User: The target is a helix-turn-helix domain protein from Pseudovibrio: MEDNVPTPELEPEQTQPRAILDGWMTRAELAKELGVCVDTLGRWQTMRIGPPCVRTGRRVFYRRASVIEWLKQKEIRENRISNL

The starting binder is this nanobody: QVQLVESGGGLVQAGGSLRLSCAASGRTRYILVMGWFRQAPGKEREFVAAIKRKSGSTYYADSVKGRFTISRDNAKNTVYLQMNSLKPEDTAVYYCAAGYALGNYVRYEEDYDYWGQGTQVTVSS

The two are predicted to dock like this:
């Protein structure tokens, strides 16, 4: 299983399927995926305009499926221009 | 709504190269992944390659690793597939796809929401 991702992989990525967090993302991972700063996600959470998340200790996690749904809703809202 | 238009397909001899392009238009702001699938006659559509639009992370099917390179030009909302060392087995209709996939869930058709009409690649022996 060759690594086509630029991240240097220790042999563990496949072998450790991240089962406990499969389908979840850290704030840092999501920030990288969305192309925003980690602080931006924190501010969005405070303003209640960001994707749904769960705090566990000092970490914040985002469910992958919930973020995808949130992205689709943002696309819908952007497409709905107020006409009145 | 997002429209995807592929180009660059054609006929090439084995060992040759082709470069495919896929231009995305419409509401592309929240698209996070673009990729390529291919379908040979009588076979199911299979994953070829994908690239994350923000991070640049790339993913390849084992059958094309080392021969194909996916790249992007975010300013043009375009992705490219450089196909080198082509084999007759690479003959297929190549489809561009786009979606909202996160993490490494990029290899299945259901990970993508928008599809192009396809471009034919034919590799002669």
């Amino acid at each position: 299983m060759e690594d086509n991702v630029p991240t240097p992989e220790l042999e563990p990525e496949q072998t450790q399927p991240r089962a406990i967090l499969d389908g979840w993302m850290t704030r840092a991972e999501l920030a990288k995926e969305l192309g925003v700063c980690v602080d931006t996600l924190g501010r969005w959470q405070t303003m209640r305009i960001g994707p749904p998340c769960v705090r566990t200790g000092r970490r914040v996690f985002y469910r992958r499926a919930s973020v995808i749904e949130w992205l689709k809703q943002k696309e819908i809202r952007e497409n709905r221009i107020s006409n009145l | 709504q997002v429209q995807l238009v592929e180009s660059g397909g054609g006929l090439v001899q084995a060992g040759g190269s082709l470069r495919l392009s896929c231009a995305a238009s419409g509401r592309t702001r929240y698209i996070l992944v673009m990729g390529w699938f291919r379908q040979a006659p009588g076979k199911e559509r299979e994953f070829v390659a994908a690239i994350k639009r923000k991070s640049g992370s790339t993913y390849y099917a084992d059958s094309v690793k080392g021969r194909f390179t996916i790249s992007r030009d975010n300013a043009k909302n375009t992705v490219y597939l450089q196909m080198n060392s082509l084999k007759p087995e690479d003959t297929a209709v190549y489809y561009c796809a786009a979606g909202y996939a996160l993490g490494n869930y990029v290899r299945y058709e259901e990970d993508y929401d928008y599809w192009g009409q396809g471009t034919q690649v034919t590799v002669s022996s």

Where does it sit?

Model: Mainly on helical stretches of the target around Glu33 and from Arg64 to Asn79, where hydrophobic side chains lie among charged ones. The structures and binding outcomes here are all predictions, with no measured affinities behind them. Nanobody numbering is sequential, and each variant is compared with the template, the best design so far.

User: What do L102Y and Y114F do?

Model: In CDR3, Leu102 nestles against the target's Met25, Glu33, Arg64, Val67 and Ile68, while Tyr114 hydrogen-bonds to its Glu75. The variant is predicted to bind more weakly and has no reliable pose. Crowding at 102 or the missing hydroxyl at 114 could be responsible.

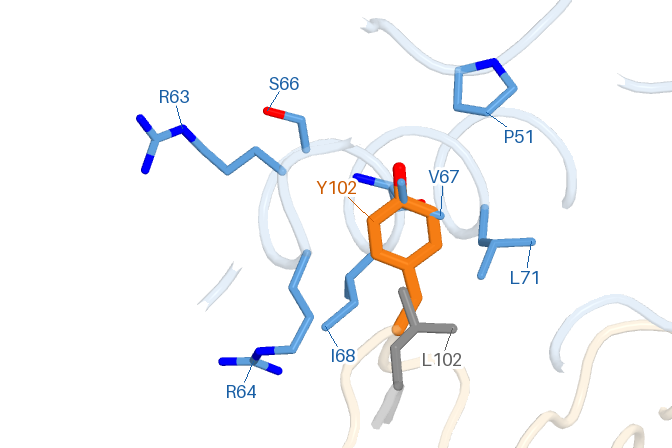
L102Y is overlaid on the template's pose near the target's Arg64, Val67 and Ile68, with the old side chain gray, the new orange and target residues blue. Only one of the repeated predictions is pictured each time, with dashes for its possible hydrogen bonds; only those that persist from model to model count as bonds in the text.

User: And Y100W with Y114F?

Model: Tyr100, also in CDR3, lies against the target's Leu71 and Lys72 and, like Tyr114, hydrogen-bonds to its Glu75. Predicted binding is weaker, again with an uncertain pose. Both hydroxyls are gone, but neither swap can be singled out.

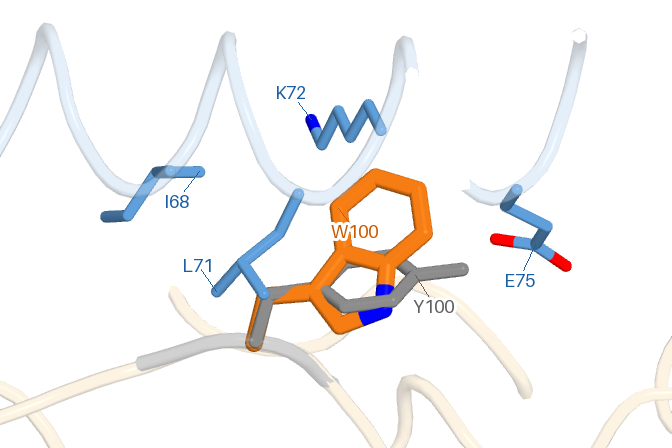
Y100W is overlaid on the template's pose beside the target's Leu71, Lys72 and Glu75.

User: What about K54W?

Model: Lys54 in CDR2 rests on the target's Glu33, Leu34 and Gly35. This variant is predicted to bind more tightly and becomes the template. Trp54 covers Leu34 and Gly35 and hydrogen-bonds to the Leu34 backbone, so a broad ring with a donor seems to suit this spot.

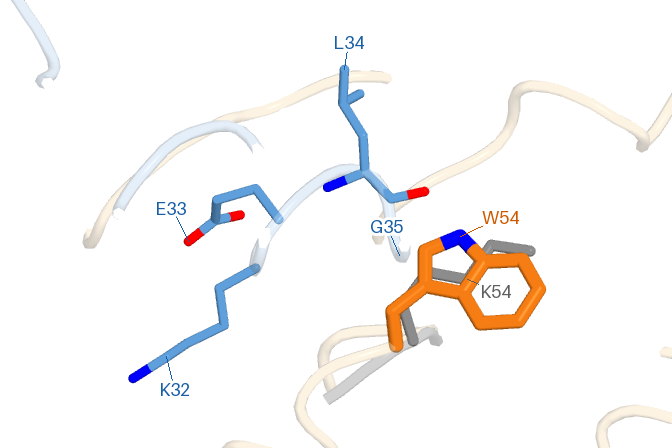
K54W appears in the variant's pose by the target's Glu33, Leu34 and Gly35.

User: How does R27K fare?

Model: Arg27 in CDR1 touches the target's Glu78 and Asn79, hydrogen-bonding to the Glu78 backbone. Predicted binding is about the same, so the template stays. Lysine keeps the Asn79 contact and bonds to the target's Ser82, apparently an even trade.

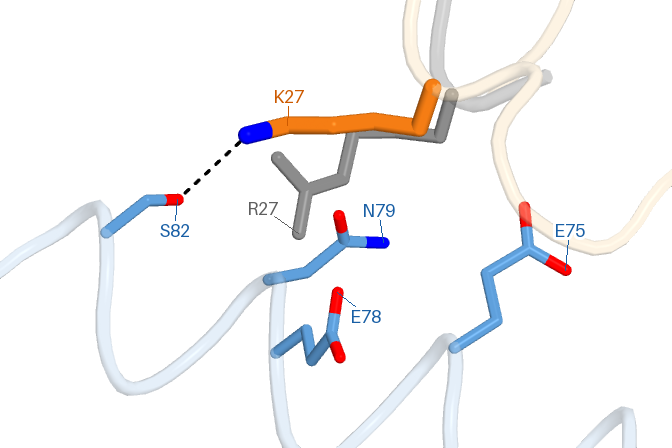
R27K is shown with the target's Glu78, Asn79 and Ser82.

User: And G26Y with T28I?

Model: Neither CDR1 residue has a steady target contact. The variant is predicted to bind far more tightly, and both swaps join the template. Their own contacts don't explain it: Tyr26 makes no lasting ones, and Ile28 only grazes the target's Glu75.

The pose moves, however. The backbone of the binder's Arg27 now bonds to the target's Asn79, and Arg29 bonds to Glu75 and Asn79, while Tyr105 and Tyr114 lose hydrogen bonds. The pair may help by reseating CDR1 along the helix.

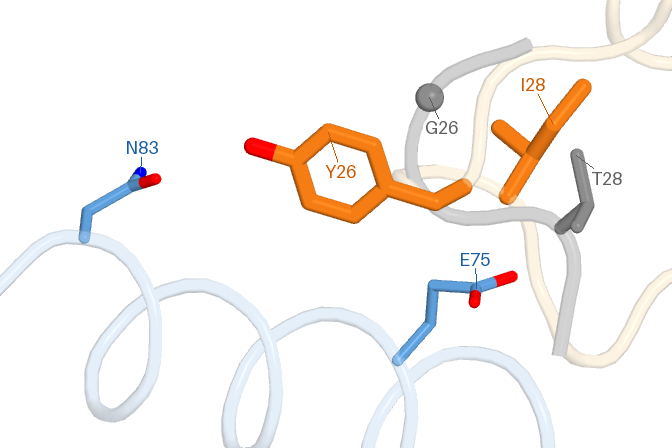
G26Y and T28I are shown with the target's Glu75 and Asn83.

User: What happens with K52N?

Model: Lys52 in CDR2 forms a salt bridge with the target's Glu33. The swap weakens predicted binding. Asn52 bonds to the Glu33 backbone, the pose shifts, and the binder's Arg27 and Arg29 lose their bonds to the target's Asn79. A short, neutral amide probably cannot replace the charge pair.

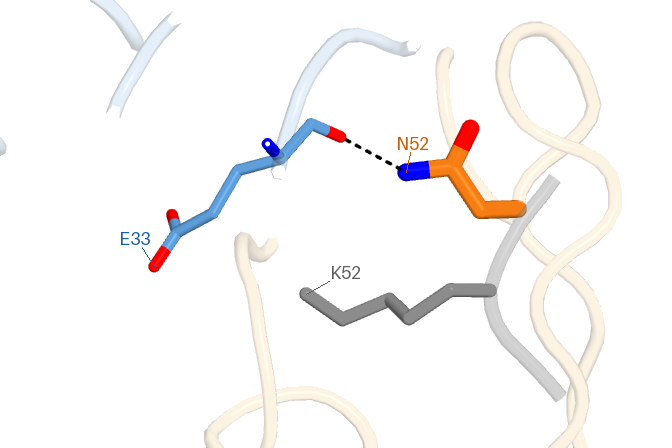
K52N is shown beside the target's Glu33.

User: What about Y100R?

Model: Tyr100 lies across the target's Leu71, Lys72 and Glu75, hydrogen-bonding to the last. The variant is predicted to bind far more weakly. Arginine makes a salt bridge with Glu75 and reaches Ile68, but the binder's Tyr30 and Leu102 lose backbone hydrogen bonds. The ring may fit this partly hydrophobic surface better than a flexible cation beside the target's Lys72.

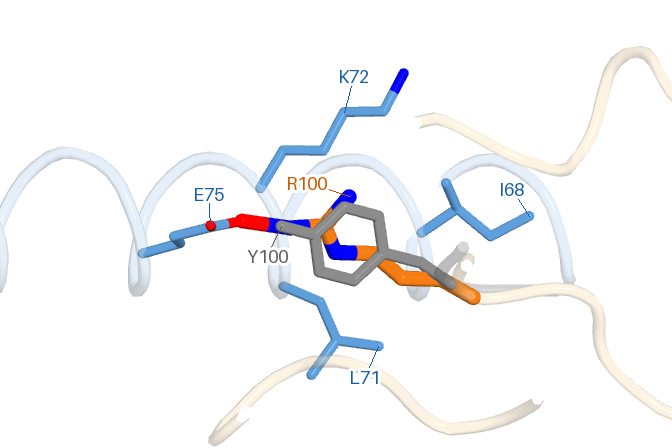
Y100R is shown among the target's Ile68, Leu71, Lys72 and Glu75.

User: And Y30L with K52N?

Model: Tyr30 in CDR1 leans on the target's Lys74, Glu75 and Glu78, bonding to Lys74 and, through its backbone, Glu75. Lys52 pairs with the target's Glu33. Predicted binding is much weaker. Leucine keeps the packing without those bonds, Asn52 only hydrogen-bonds to Glu33, and CDR1 loosens as the pose shifts. K52N is suspect, given its effect alone.

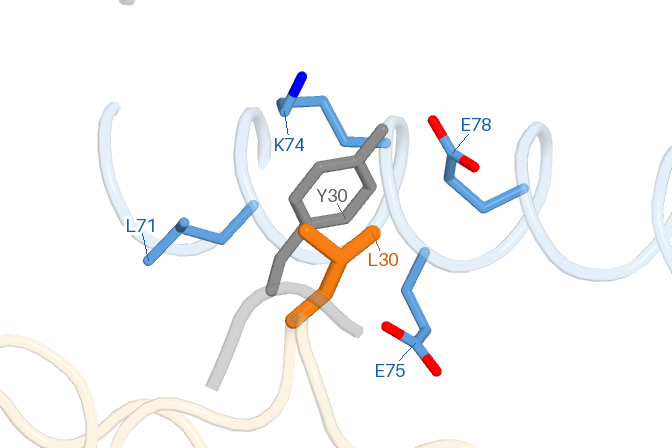
Y30L is shown against the target's Lys74, Glu75 and Glu78.

User: How about Y30F with N104D?

Model: Tyr30 has those same contacts, and Asn104 in CDR3 has no steady partner. Predicted binding is essentially unchanged, and the template stays. Phe30 retains the packing and backbone bond, while Asp104 stays free, suggesting that the hydroxyl's bond to the target's Lys74 is dispensable.

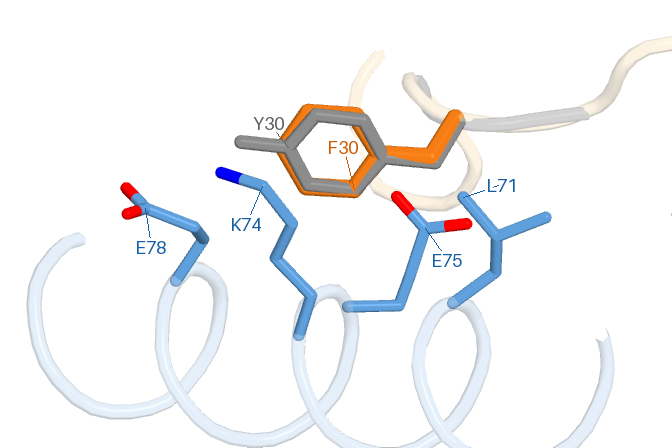
Y30F is shown against the target's Lys74, Glu75 and Glu78.

User: And Y30L with E110S?

Model: Tyr30 still lies along the target's Lys74, Glu75 and Glu78, while Glu110 in CDR3 makes no lasting contact. This pair is predicted to bind more tightly and is carried forward. The binder's Leu30 packs on Lys74 and Glu75 and keeps the backbone bond, and its Arg29 gains a bond to the Glu78 backbone. Ser110 stays free. A smaller residue at 30 may let the loop settle, or shedding a negative charge may suit this acidic site; the effects aren't separated.

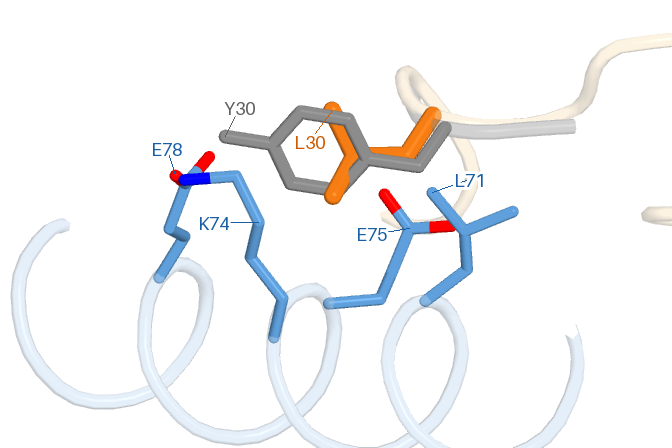
Y30L is shown with the target's Leu71, Lys74, Glu75 and Glu78.

User: What do R27Y and G103H do?

Model: Arg27 bonds to the target's Asn83 and, through its backbone, Asn79. The backbone of Gly103 in CDR3 bonds to the target's Glu33. Weaker binding is predicted. Both backbone bonds survive, with Tyr27 touching Asn79 and His103 touching the target's Met25. But the Asn83 bond goes, and the binder's Leu102 loses the target's Leu30, perhaps because histidine crowds it.

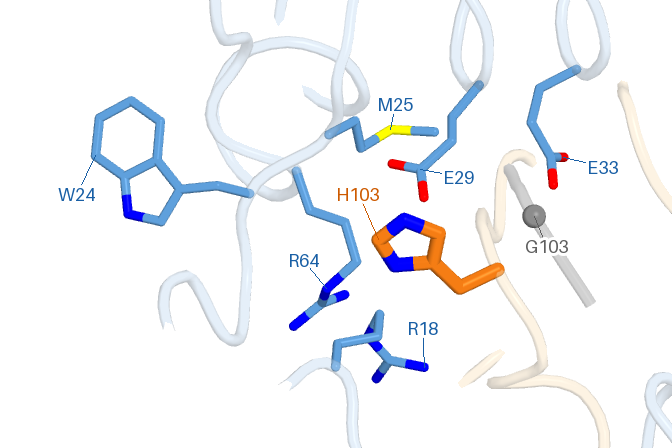
G103H is shown near the target's Met25, Glu33 and Arg64.

User: What about K52N with Y108D?

Model: Lys52 pairs with the target's Glu33, and Tyr108 in CDR3 touches its Gln14. The variant is predicted to bind far more weakly. Asn52 offers Glu33 only hydrogen bonds, Asp108 has no steady contact, and the pose shifts at the expense of CDR1 contacts. Either swap could contribute.

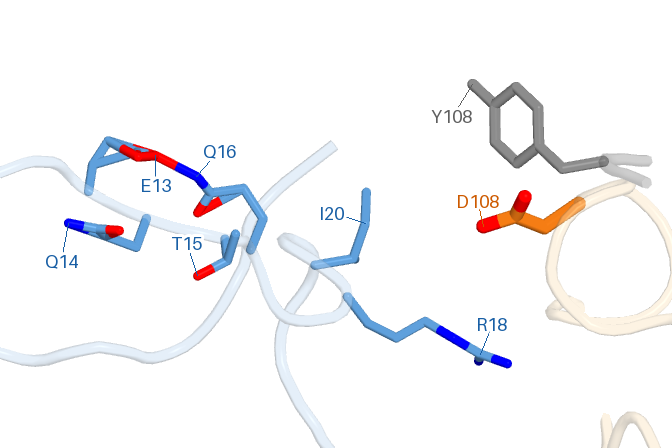
Y108D is shown near the target's Glu13, Gln14 and Thr15.

User: And K52N alone on this template?

Model: Lys52 starts with the same salt bridge to the target's Glu33. Predicted binding drops sharply. Asn52 bonds to the Glu33 backbone, and the shifted binder loses CDR1 bonds to the target's Glu78 and Asn79. This swap could therefore account for the previous result without Y108D, and the bridge appears to hold the whole nanobody in register.

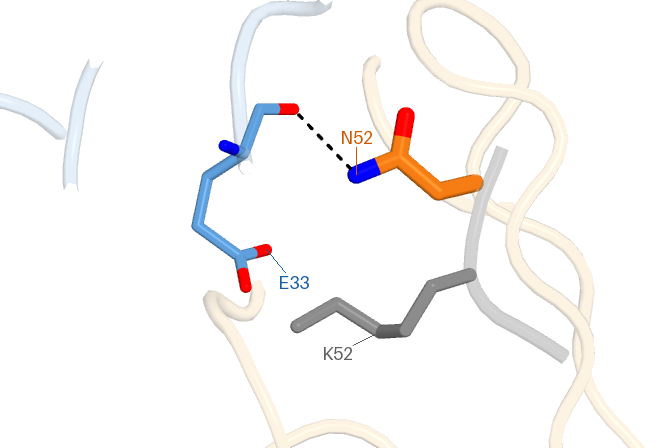
K52N is shown with the target's Glu33.

User: How do R29F and D113K fare?

Model: Arg29 in CDR1 forms a salt bridge with the target's Glu78 and hydrogen-bonds to Glu75, Glu78 and Asn79. Asp113 in CDR3 pairs with the target's Lys72. Much weaker binding is predicted. Phe29 loses steady contact, Lys113 turns to Glu75, and the pose moves. The new charge pair seemingly cannot make up for those removed.

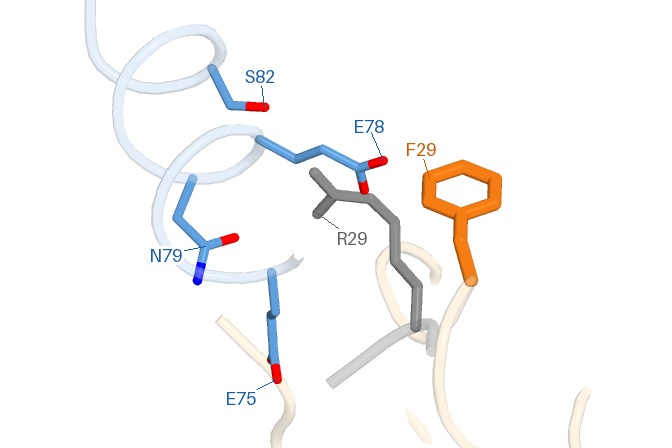
R29F is shown near the target's Glu75, Glu78 and Asn79.

User: What about V106P with D113Y?

Model: Val106 in CDR3 has no steady contact, while Asp113 bridges to the target's Lys72. The pair is predicted to bind far more weakly. Tyr113 merely rests on Lys72, and Pro106 stays free. Losing the charge is a plausible cause, though proline could also distort the loop.

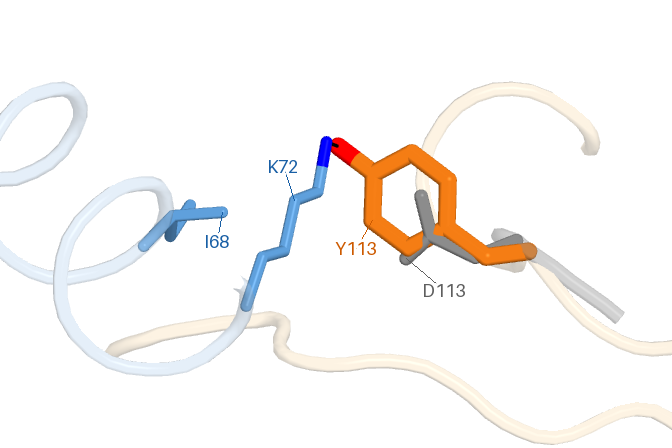
D113Y is shown with the target's Ile68 and Lys72.

User: And S55P with Y105F?

Model: Ser55 in CDR2 brushes the target's Lys32, and Tyr105 in CDR3 lies against its Arg64. Predicted binding weakens. Pro55 packs on Lys32 and Phe105 remains on Arg64, so the contacts don't explain the loss.

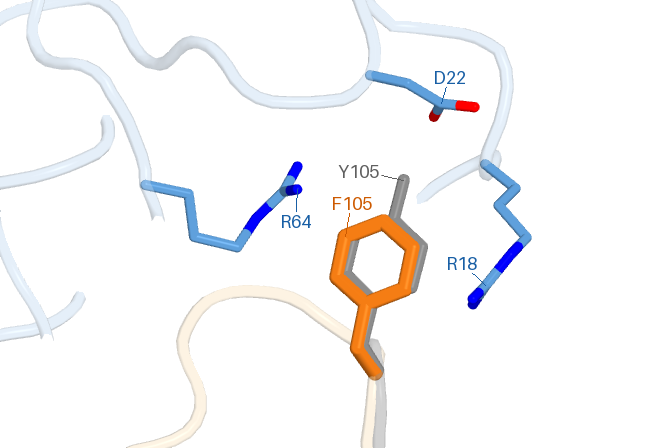
Y105F appears in the variant's pose near the target's Arg18, Asp22 and Arg64.

User: What happens with I28E and Y59L?

Model: Ile28 grazes the target's Glu75, and Tyr59 in CDR2 has no steady partner. The variant is predicted to bind much more weakly. Leu59 reaches the target's Leu10, but Glu28 lands beside its Glu78, and CDR1 loses hydrogen bonds as the pose shifts. Repulsion between the glutamates is a likely contributor.

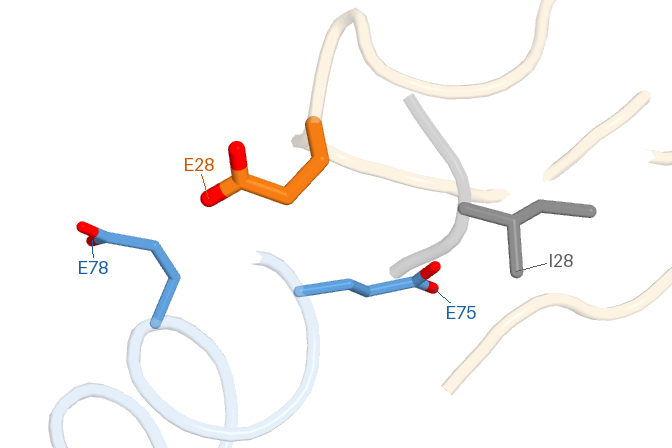
I28E appears in the variant's pose beside the target's Glu75 and Glu78.

User: How about L32F with Y100F?

Model: Leu32 in CDR1 touches the target's Leu34 and Leu71, and Tyr100 lies on its Leu71 and Lys72 while bonding to Glu75. Predicted binding is far weaker, with no dependable pose. Extra bulk at 32, the missing hydroxyl at 100, or both could be responsible.

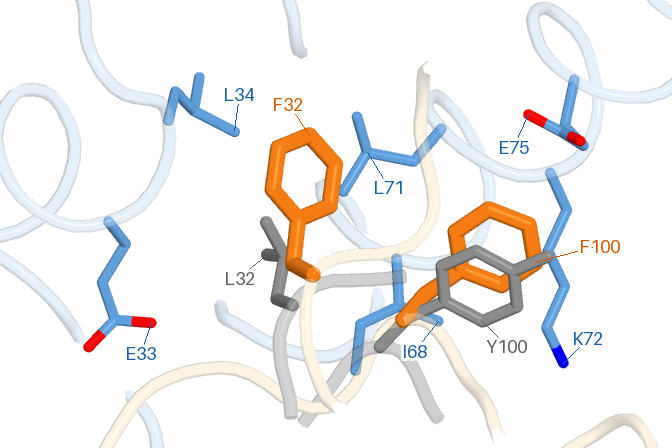
L32F and Y100F are shown with the target's Leu34, Leu71, Lys72 and Glu75.

User: And R27K with I28P?

Model: Arg27 bonds to the target's Asn79 and Asn83, and Ile28 skims its Glu75. These swaps are predicted to bind more weakly. Pro28 still skims Glu75, but the pose shifts, Lys27 has no steady contact, and the binder's Arg29 loses Asn79. R27K was neutral on an earlier template, so proline may be bending the loop, though arginine may now matter more.

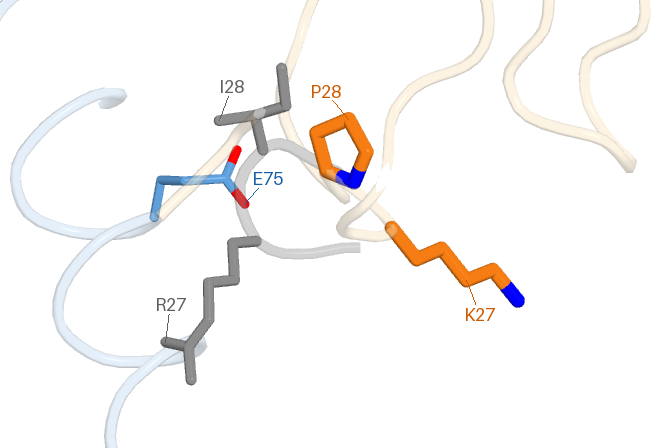
R27K and I28P appear in the variant's pose near the target's Glu75.

User: Which design is best overall?

Model: The one carrying G26Y, T28I, Y30L, K54W and E110S, which has a confidently modelled interface and is predicted to bind far more tightly than the start: QVQLVESGGGLVQAGGSLRLSCAASYRIRLILVMGWFRQAPGKEREFVAAIKRWSGSTYYADSVKGRFTISRDNAKNTVYLQMNSLKPEDTAVYYCAAGYALGNYVRYESDYDYWGQGTQVTVSS

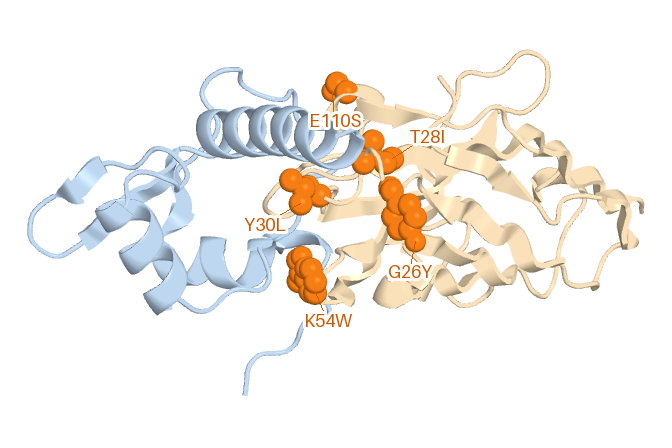
The final complex has the target pale blue, the binder pale orange and the changed side chains as orange spheres.

User: What does this target want from a binder?

Model: The predictions favor a hydrophobic center with matched charges around it. The binder's Leu32 and Leu102 cover the target's nonpolar patch, including Leu34, Ile68 and Leu71. Tyr100 supplies a ring and a hydrogen bond to the target's Glu75, and Trp54 caps its Leu34 and Gly35. Around them, the binder's Lys52, Arg29 and Asp113 pair with the target's Glu33, Glu78 and Lys72, respectively. CDR1 does best bonded along the helix, with Tyr26, Arg27, Ile28 and Leu30 together.

Single swaps argue most clearly against asparagine at 52 and arginine at 100. With less certainty, since those swaps come in pairs, the predictions also disfavor aromatic rings at 32 and 102, an acid at 28, and giving up the charges at 29 and 113.